Designing a minibinder against a Streptomyces peptidase S1 domain-containing protein

Target sequence: MVIRGKAVCSSGFSAFSPATNRYYMITAAHCVNGVGDTITNAVGTPIGRVIDVQQSPDSALVELFPEVGAVDWVFTGYGVGLDPSGRKVMSEGRPFEGELLCANGALLGEMCGAKVTKVDQYVKSEATGYVRHVNKVEQVAGRTLAGSGDSGGSVFTYGMDGKVSARGILSMSIHGYNCKNPLPTGNKTRPGCSEHAWITNIYENTTSHNNVVKSLRVQAFDR

Starting binder sequence: MSSVEKALKLIDEIEDEKVREKMKKKFLETVKKIEDEGLLVNINIVEQGDLLMINLFGKKSEKDKNADIYARLAYVKDTNKLYFQKRRRS

All structures and binding effects described here were predicted by computer, not measured.

1. Our calculations indicated that G49N+R88K disfavored complex formation with the target. Binder loop residue G49 had made no stable contact, and N49 only grazed target R143. Binder R88 had rested on target F96, whereas K88 found no lasting partner, and binder D50 lost its hydrogen bond to the backbone of target G142. Either loss may have mattered. The starting design remained the baseline, the best design so far, on which the next round was built.

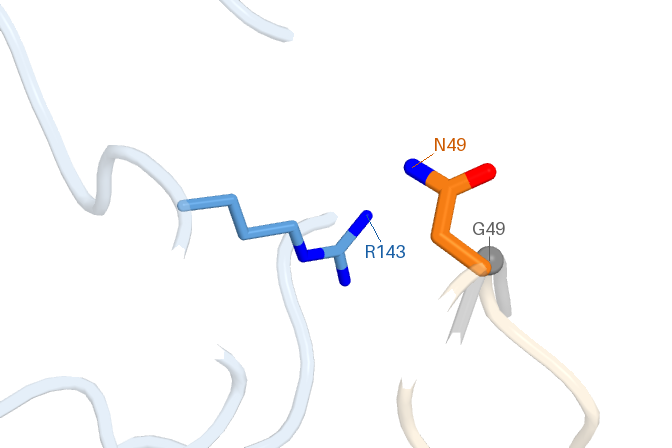
G49N near target R143, with the old side chain in gray, the new one in orange and target residues in blue. Each close-up shows one of several predicted models, with close polar atoms joined by dashes; the text follows the consensus of the predictions, so the two can differ.

2. With Q48Y+D50T, the binder was predicted to hold the target far more loosely. Q48, on the binder's first strand, had hydrogen-bonded to target E110 and the backbone of target C112. Y48 lay against target E110, M111, C112 and R143, but bonded only to the E110 backbone. Binder T50 bonded to the backbone of target A141 in place of G142. Broader packing apparently could not make up for the original hydrogen bonds, and the baseline stood.

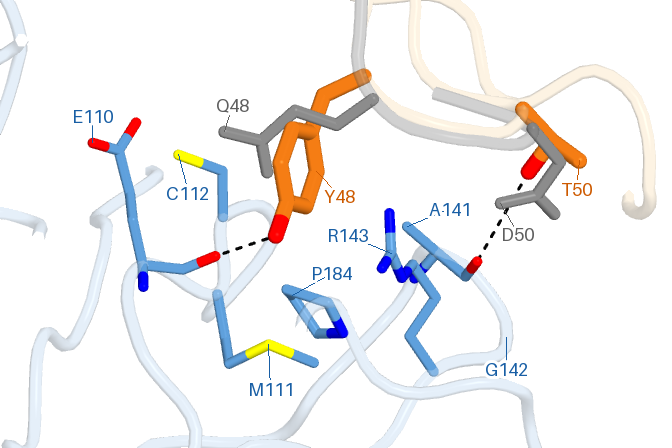
Q48Y+D50T beside target E110, M111, C112, A141, G142 and R143.

3. In predicted binding, the D50N+M53R variant was severely impaired. Binder D50 had sat against target A141 and G142, while M53, on the second strand, had brushed target Y158. The variant could not be placed reliably on the target, so no new contacts explain the result. Neither replacement was kept.

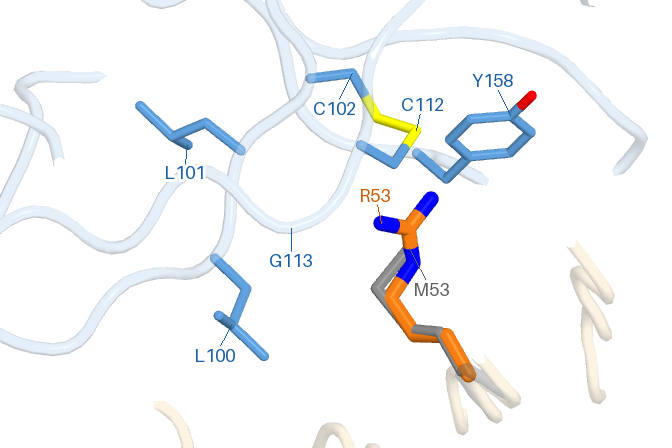
M53R, overlaid on the earlier design's pose, near target L100, C102, C112 and Y158.

4. The F84E replacement increased the binder's computed affinity for the target. This fourth-strand position made no persistent target contact as either phenylalanine or glutamate, so the contacts do not explain the gain. An effect on the binder's own fold or overall charge is possible. F84E entered the baseline.

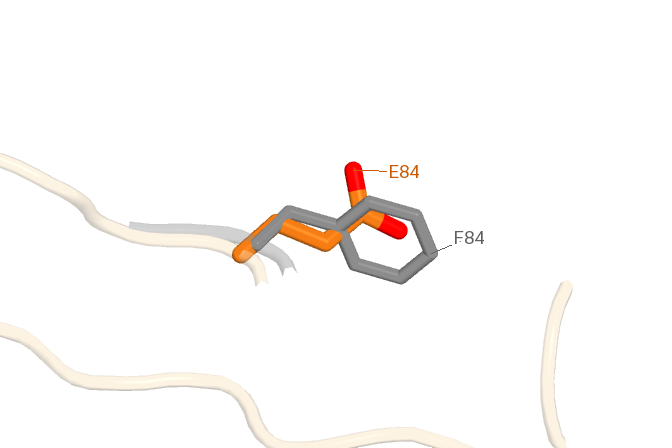
F84E, with no target residue near enough to be drawn.

5. The calculations indicated that F57L made complex formation less favorable. On the binder's second strand, both side chains lay against target G159 and M160. Elsewhere, binder D50 lost its packing against target A141, and the backbone of binder K65 lost a hydrogen bond to target K163. A flat ring may cover the backbone exposed at a glycine better than a branched leucine does. F57 was retained.

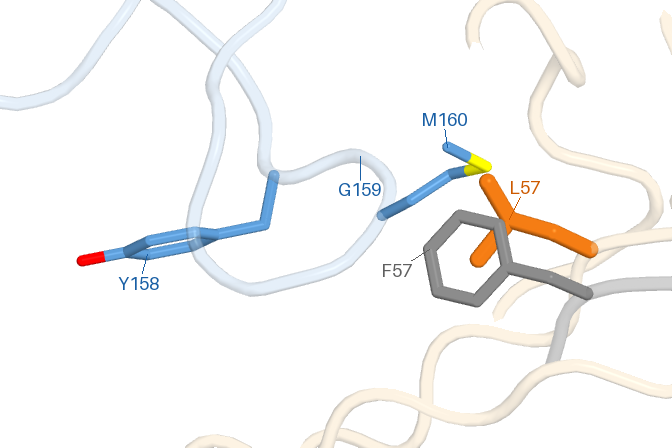
F57L against target Y158, G159 and M160.

6. Once A74E was introduced, the modelled binder bound much more loosely. A74, on the binder's third strand, had only just reached target L100, and E74 pressed against it. Binder R72 and Q85 gained contacts with that leucine, and binder R88 bonded to the backbone of target R94. However, binder D50 lost its hold on target A141 and G142, and binder A67 came off target M160. A larger, charged group beside a hydrophobic residue probably shifted the interface. The baseline kept A74.

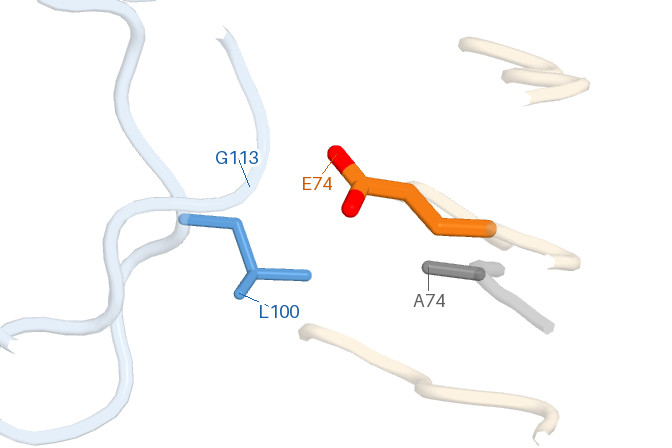
A74E next to target L100 and G113.

7. Binding-wise, N55I+A67V was predicted to be greatly impaired. In the baseline, binder N55 on the second strand had lightly touched target Y158, and binder loop residue A67 had nestled against target M160. No trustworthy arrangement of the new complex emerged, which left the cause unresolved. The pair was dropped.

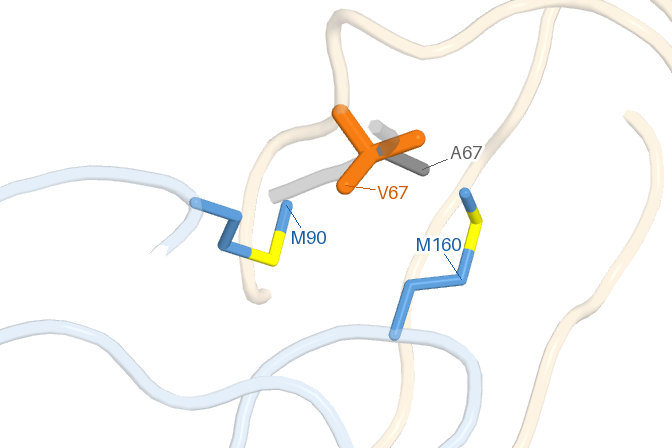
A67V with target M90 and M160.

8. Within the binder, N44F+N66E raised the predicted affinity for the target. First-strand N44 had merely skimmed target Y158 and G162, whereas F44 packed against both and against target D161. In a binder loop, N66 had made glancing contact with target M90, M160 and D222, and E66 settled onto M90. Binder N42 also gained packing with target M160, as did binder Q85 with target L100. The ring plausibly filled space beside the target tyrosine, although this round did not separate the replacements. Both joined the baseline.

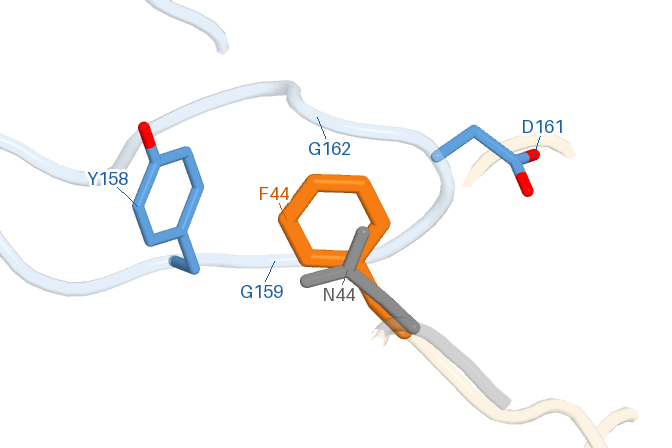
N44F beside target Y158, G159, D161 and G162.

9. Our calculations indicated that K65E+R72W favored complex formation. Binder loop residue K65 had formed a salt bridge with target D222, while E65 made only faint contacts. On the binder's third strand, R72 had packed against target L100 and T157 and hydrogen-bonded to T157 and the Y158 backbone. W72 kept the L100 and T157 contacts, extended over target F96 and E99, and bonded to the L100 backbone. Binder N55 took over the bond to target Y158, and binder Q85 moved from target E99 and L100 to G98. An indole, with its broad face and hydrogen-bond donor, seems suited to this partly hydrophobic patch, but the gain belonged to the pair. Both were carried forward.

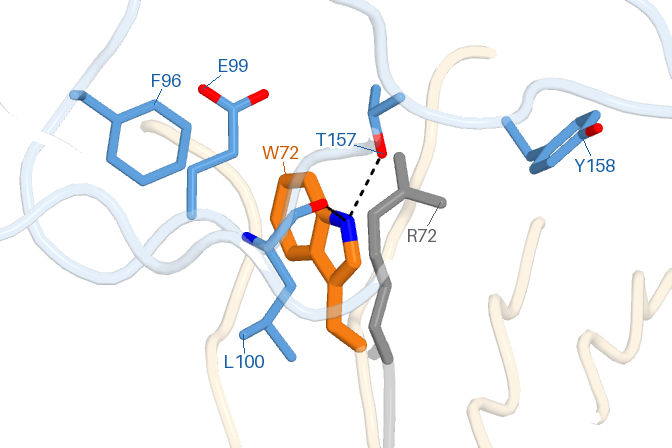
R72W among target F96, E99, L100, T157 and Y158.

10. Carrying Q48F+A67G, the binder was expected to bind far more weakly. Binder F48 lay along target E110, M111, C112 and R143, much as tyrosine had, but could not supply glutamine's hydrogen bonds. Without its methyl group, binder position 67 scarcely reached target M160. Binder V46 and M53 also came away from target C112, and binder D50 lost its bond to target G142. Both sites may have contributed, and the baseline was unchanged.

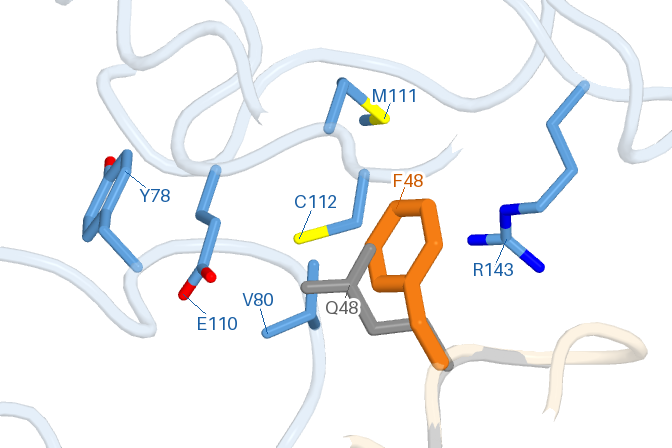
Q48F near target Y78, E110, M111, C112 and R143.

11. Computed binding was impaired in the F44N+W72R variant, which restored two starting residues. Binder N44 only brushed the target Y158 region that F44 had covered. Binder R72 still held target L100 and T157 but no longer packed against F96 or E99. Binder Q85 returned to target E99 and L100, while binder M53 left L100 and binder N55 lost its bond to target Y158. Reduced aromatic packing was a likely cause, and the baseline kept both rings.

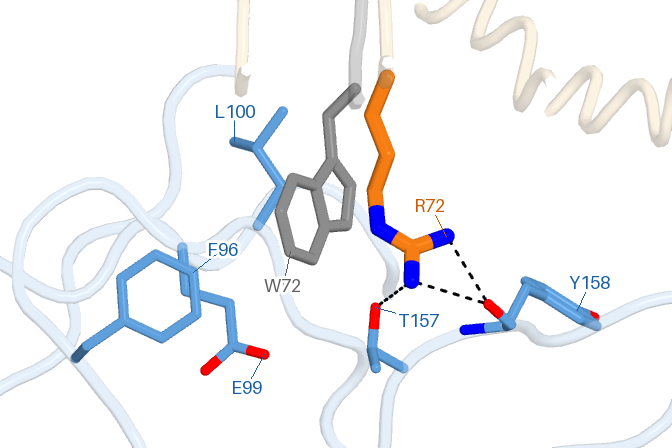
W72R among target F96, E99, L100, T157 and Y158.

12. The D50P replacement decreased the binder's modelled affinity. Proline still rested on target A141, but the loop's hydrogen bond to the backbone of target G142 disappeared. Farther away, binder M53 lost contact with target C112, and binder W72 lost its packing with target F96 and its bond to target L100. Proline has neither a polar side chain nor a backbone NH, and its rigidity may also have changed how the binder sat. D50 stayed.

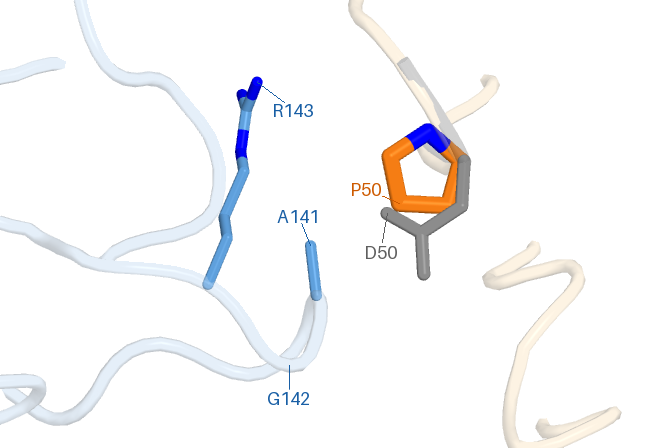
D50P beside target A141, G142 and R143.

13. The calculations indicated that E65L+A67D strongly disfavored complex formation. Binder position 65 touched the target only lightly with either side chain. Binder D67 traded alanine's packing against target M160 for contact with target M90 and hydrogen bonds to target S91 and the M160 backbone. Binder W72 also lost its packing with target T157. Stripping water from a carboxylate may have cost more than the new bonds repaid, though L65 could share the blame. The baseline stood.

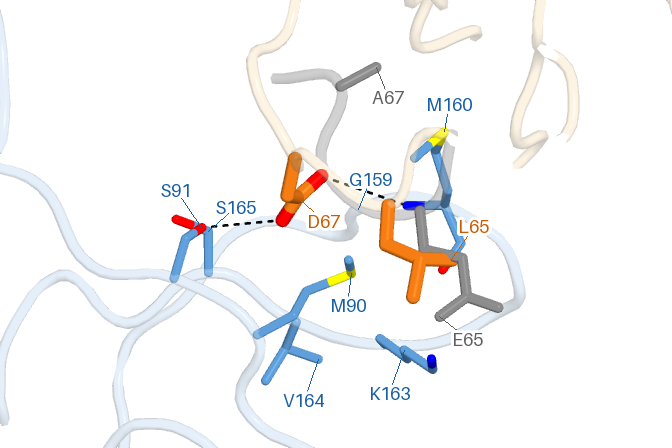
E65L+A67D near target M90, S91, M160 and K163.

14. With F44N alone, the binder was predicted to bind more loosely. Binder N44 still lay against target Y158 but gave up the ring's packing with target D161 and G162, and binder W72 no longer packed against target T157. This round isolated position 44 and supported a contribution from phenylalanine itself, probably through its wider coverage. F44 was retained.

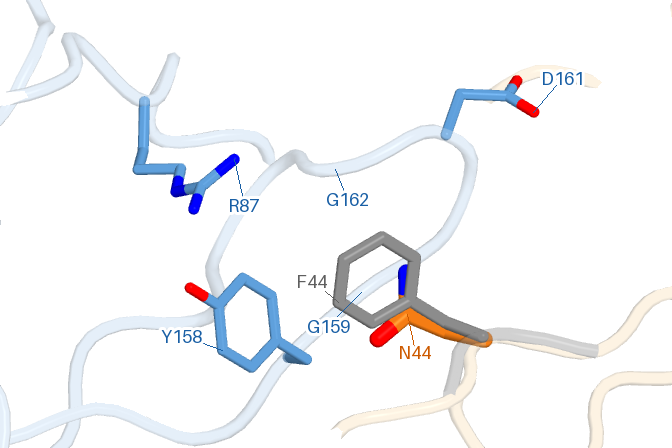
F44N beside target R87, Y158, G159, D161 and G162.

15. As for predicted binding, L51D+E65A was heavily impaired. L51, on the binder's second strand, had leaned on target C112, while binder E65 had been marginal to the interface. The variant's position on the target was too uncertain to interpret. Putting a charge at a nonpolar contact is a plausible but unconfirmed explanation. Neither replacement was adopted.

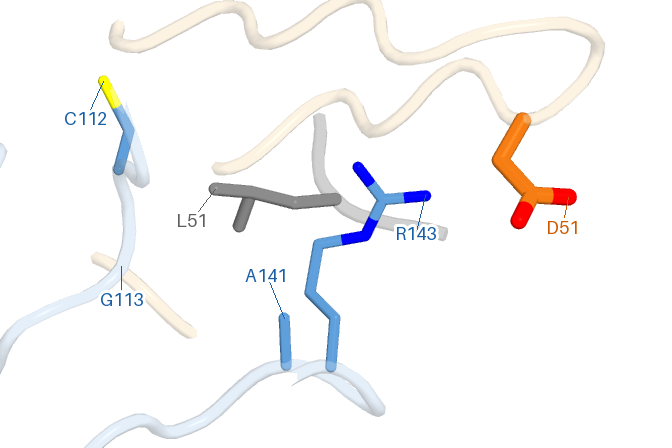
L51D, overlaid on the earlier design's pose, near target C112, G113, A141 and R143.

16. The Q48E+G49W change sharply lowered the binder's computed affinity. Binder E48 kept the bond to the backbone of target C112 and gained a salt bridge with target R143, but placed a negative charge beside target E110, glutamine's former hydrogen-bond partner. Binder W49 reached target N181, where glycine had only grazed target Y78 and R143. The binder E65 backbone gained a bond to target K163, but binder D50 and W72 lost packing with target A141 and T157, respectively. Charge repulsion, added bulk in the loop, or both probably outweighed the gains, and the pair was discarded.

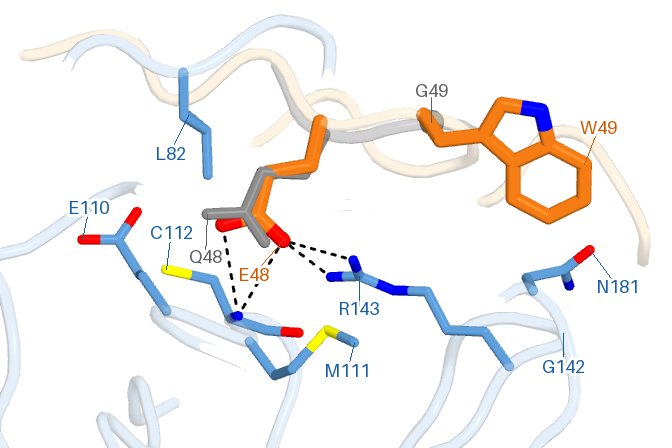
Q48E+G49W near target E110, C112, R143 and N181.

The best design overall was the baseline from round 9, carrying N44F+K65E+N66E+R72W+F84E. It was predicted to bind far better than the starting design, with a confidently modelled interface.

Final binder sequence: MSSVEKALKLIDEIEDEKVREKMKKKFLETVKKIEDEGLLVNIFIVEQGDLLMINLFGKKSEKDEEADIYAWLAYVKDTNKLYEQKRRRS

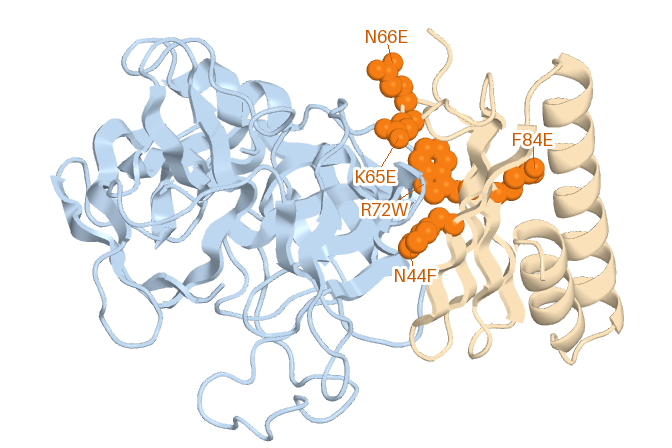
The whole final complex, with the target in pale blue, the binder in pale orange and the side chains that differ from the start as orange spheres.

Against this target, the predictions favored binder strands that present aromatic and other nonpolar side chains. Phenylalanine suited binder positions 44 and 57, over the target stretch from Y158 to G162, and single replacements supported both. Binder W72 covered target F96, E99, L100 and T157, although it was never tested alone. Binder V46, L51 and M53 gathered around target C112, and small alanines at binder positions 67 and 74 fitted beside target M160 and L100. Away from the interface, glutamate was preferred to phenylalanine at binder position 84.

The predictions also favored keeping specific polar contacts: a neutral glutamine at binder position 48 for target E110 and the C112 backbone, and an aspartate at binder position 50 for the target G142 backbone. In the binder, they argued against proline at 50 and glutamate at 74. Less certainly, since these came in pairs, they argued against rings or a negative charge at 48, replacing glycine at 49, charges at 51 or 53, and replacing alanine at 67. Added contacts often failed to improve predicted binding when they came at the expense of these interactions.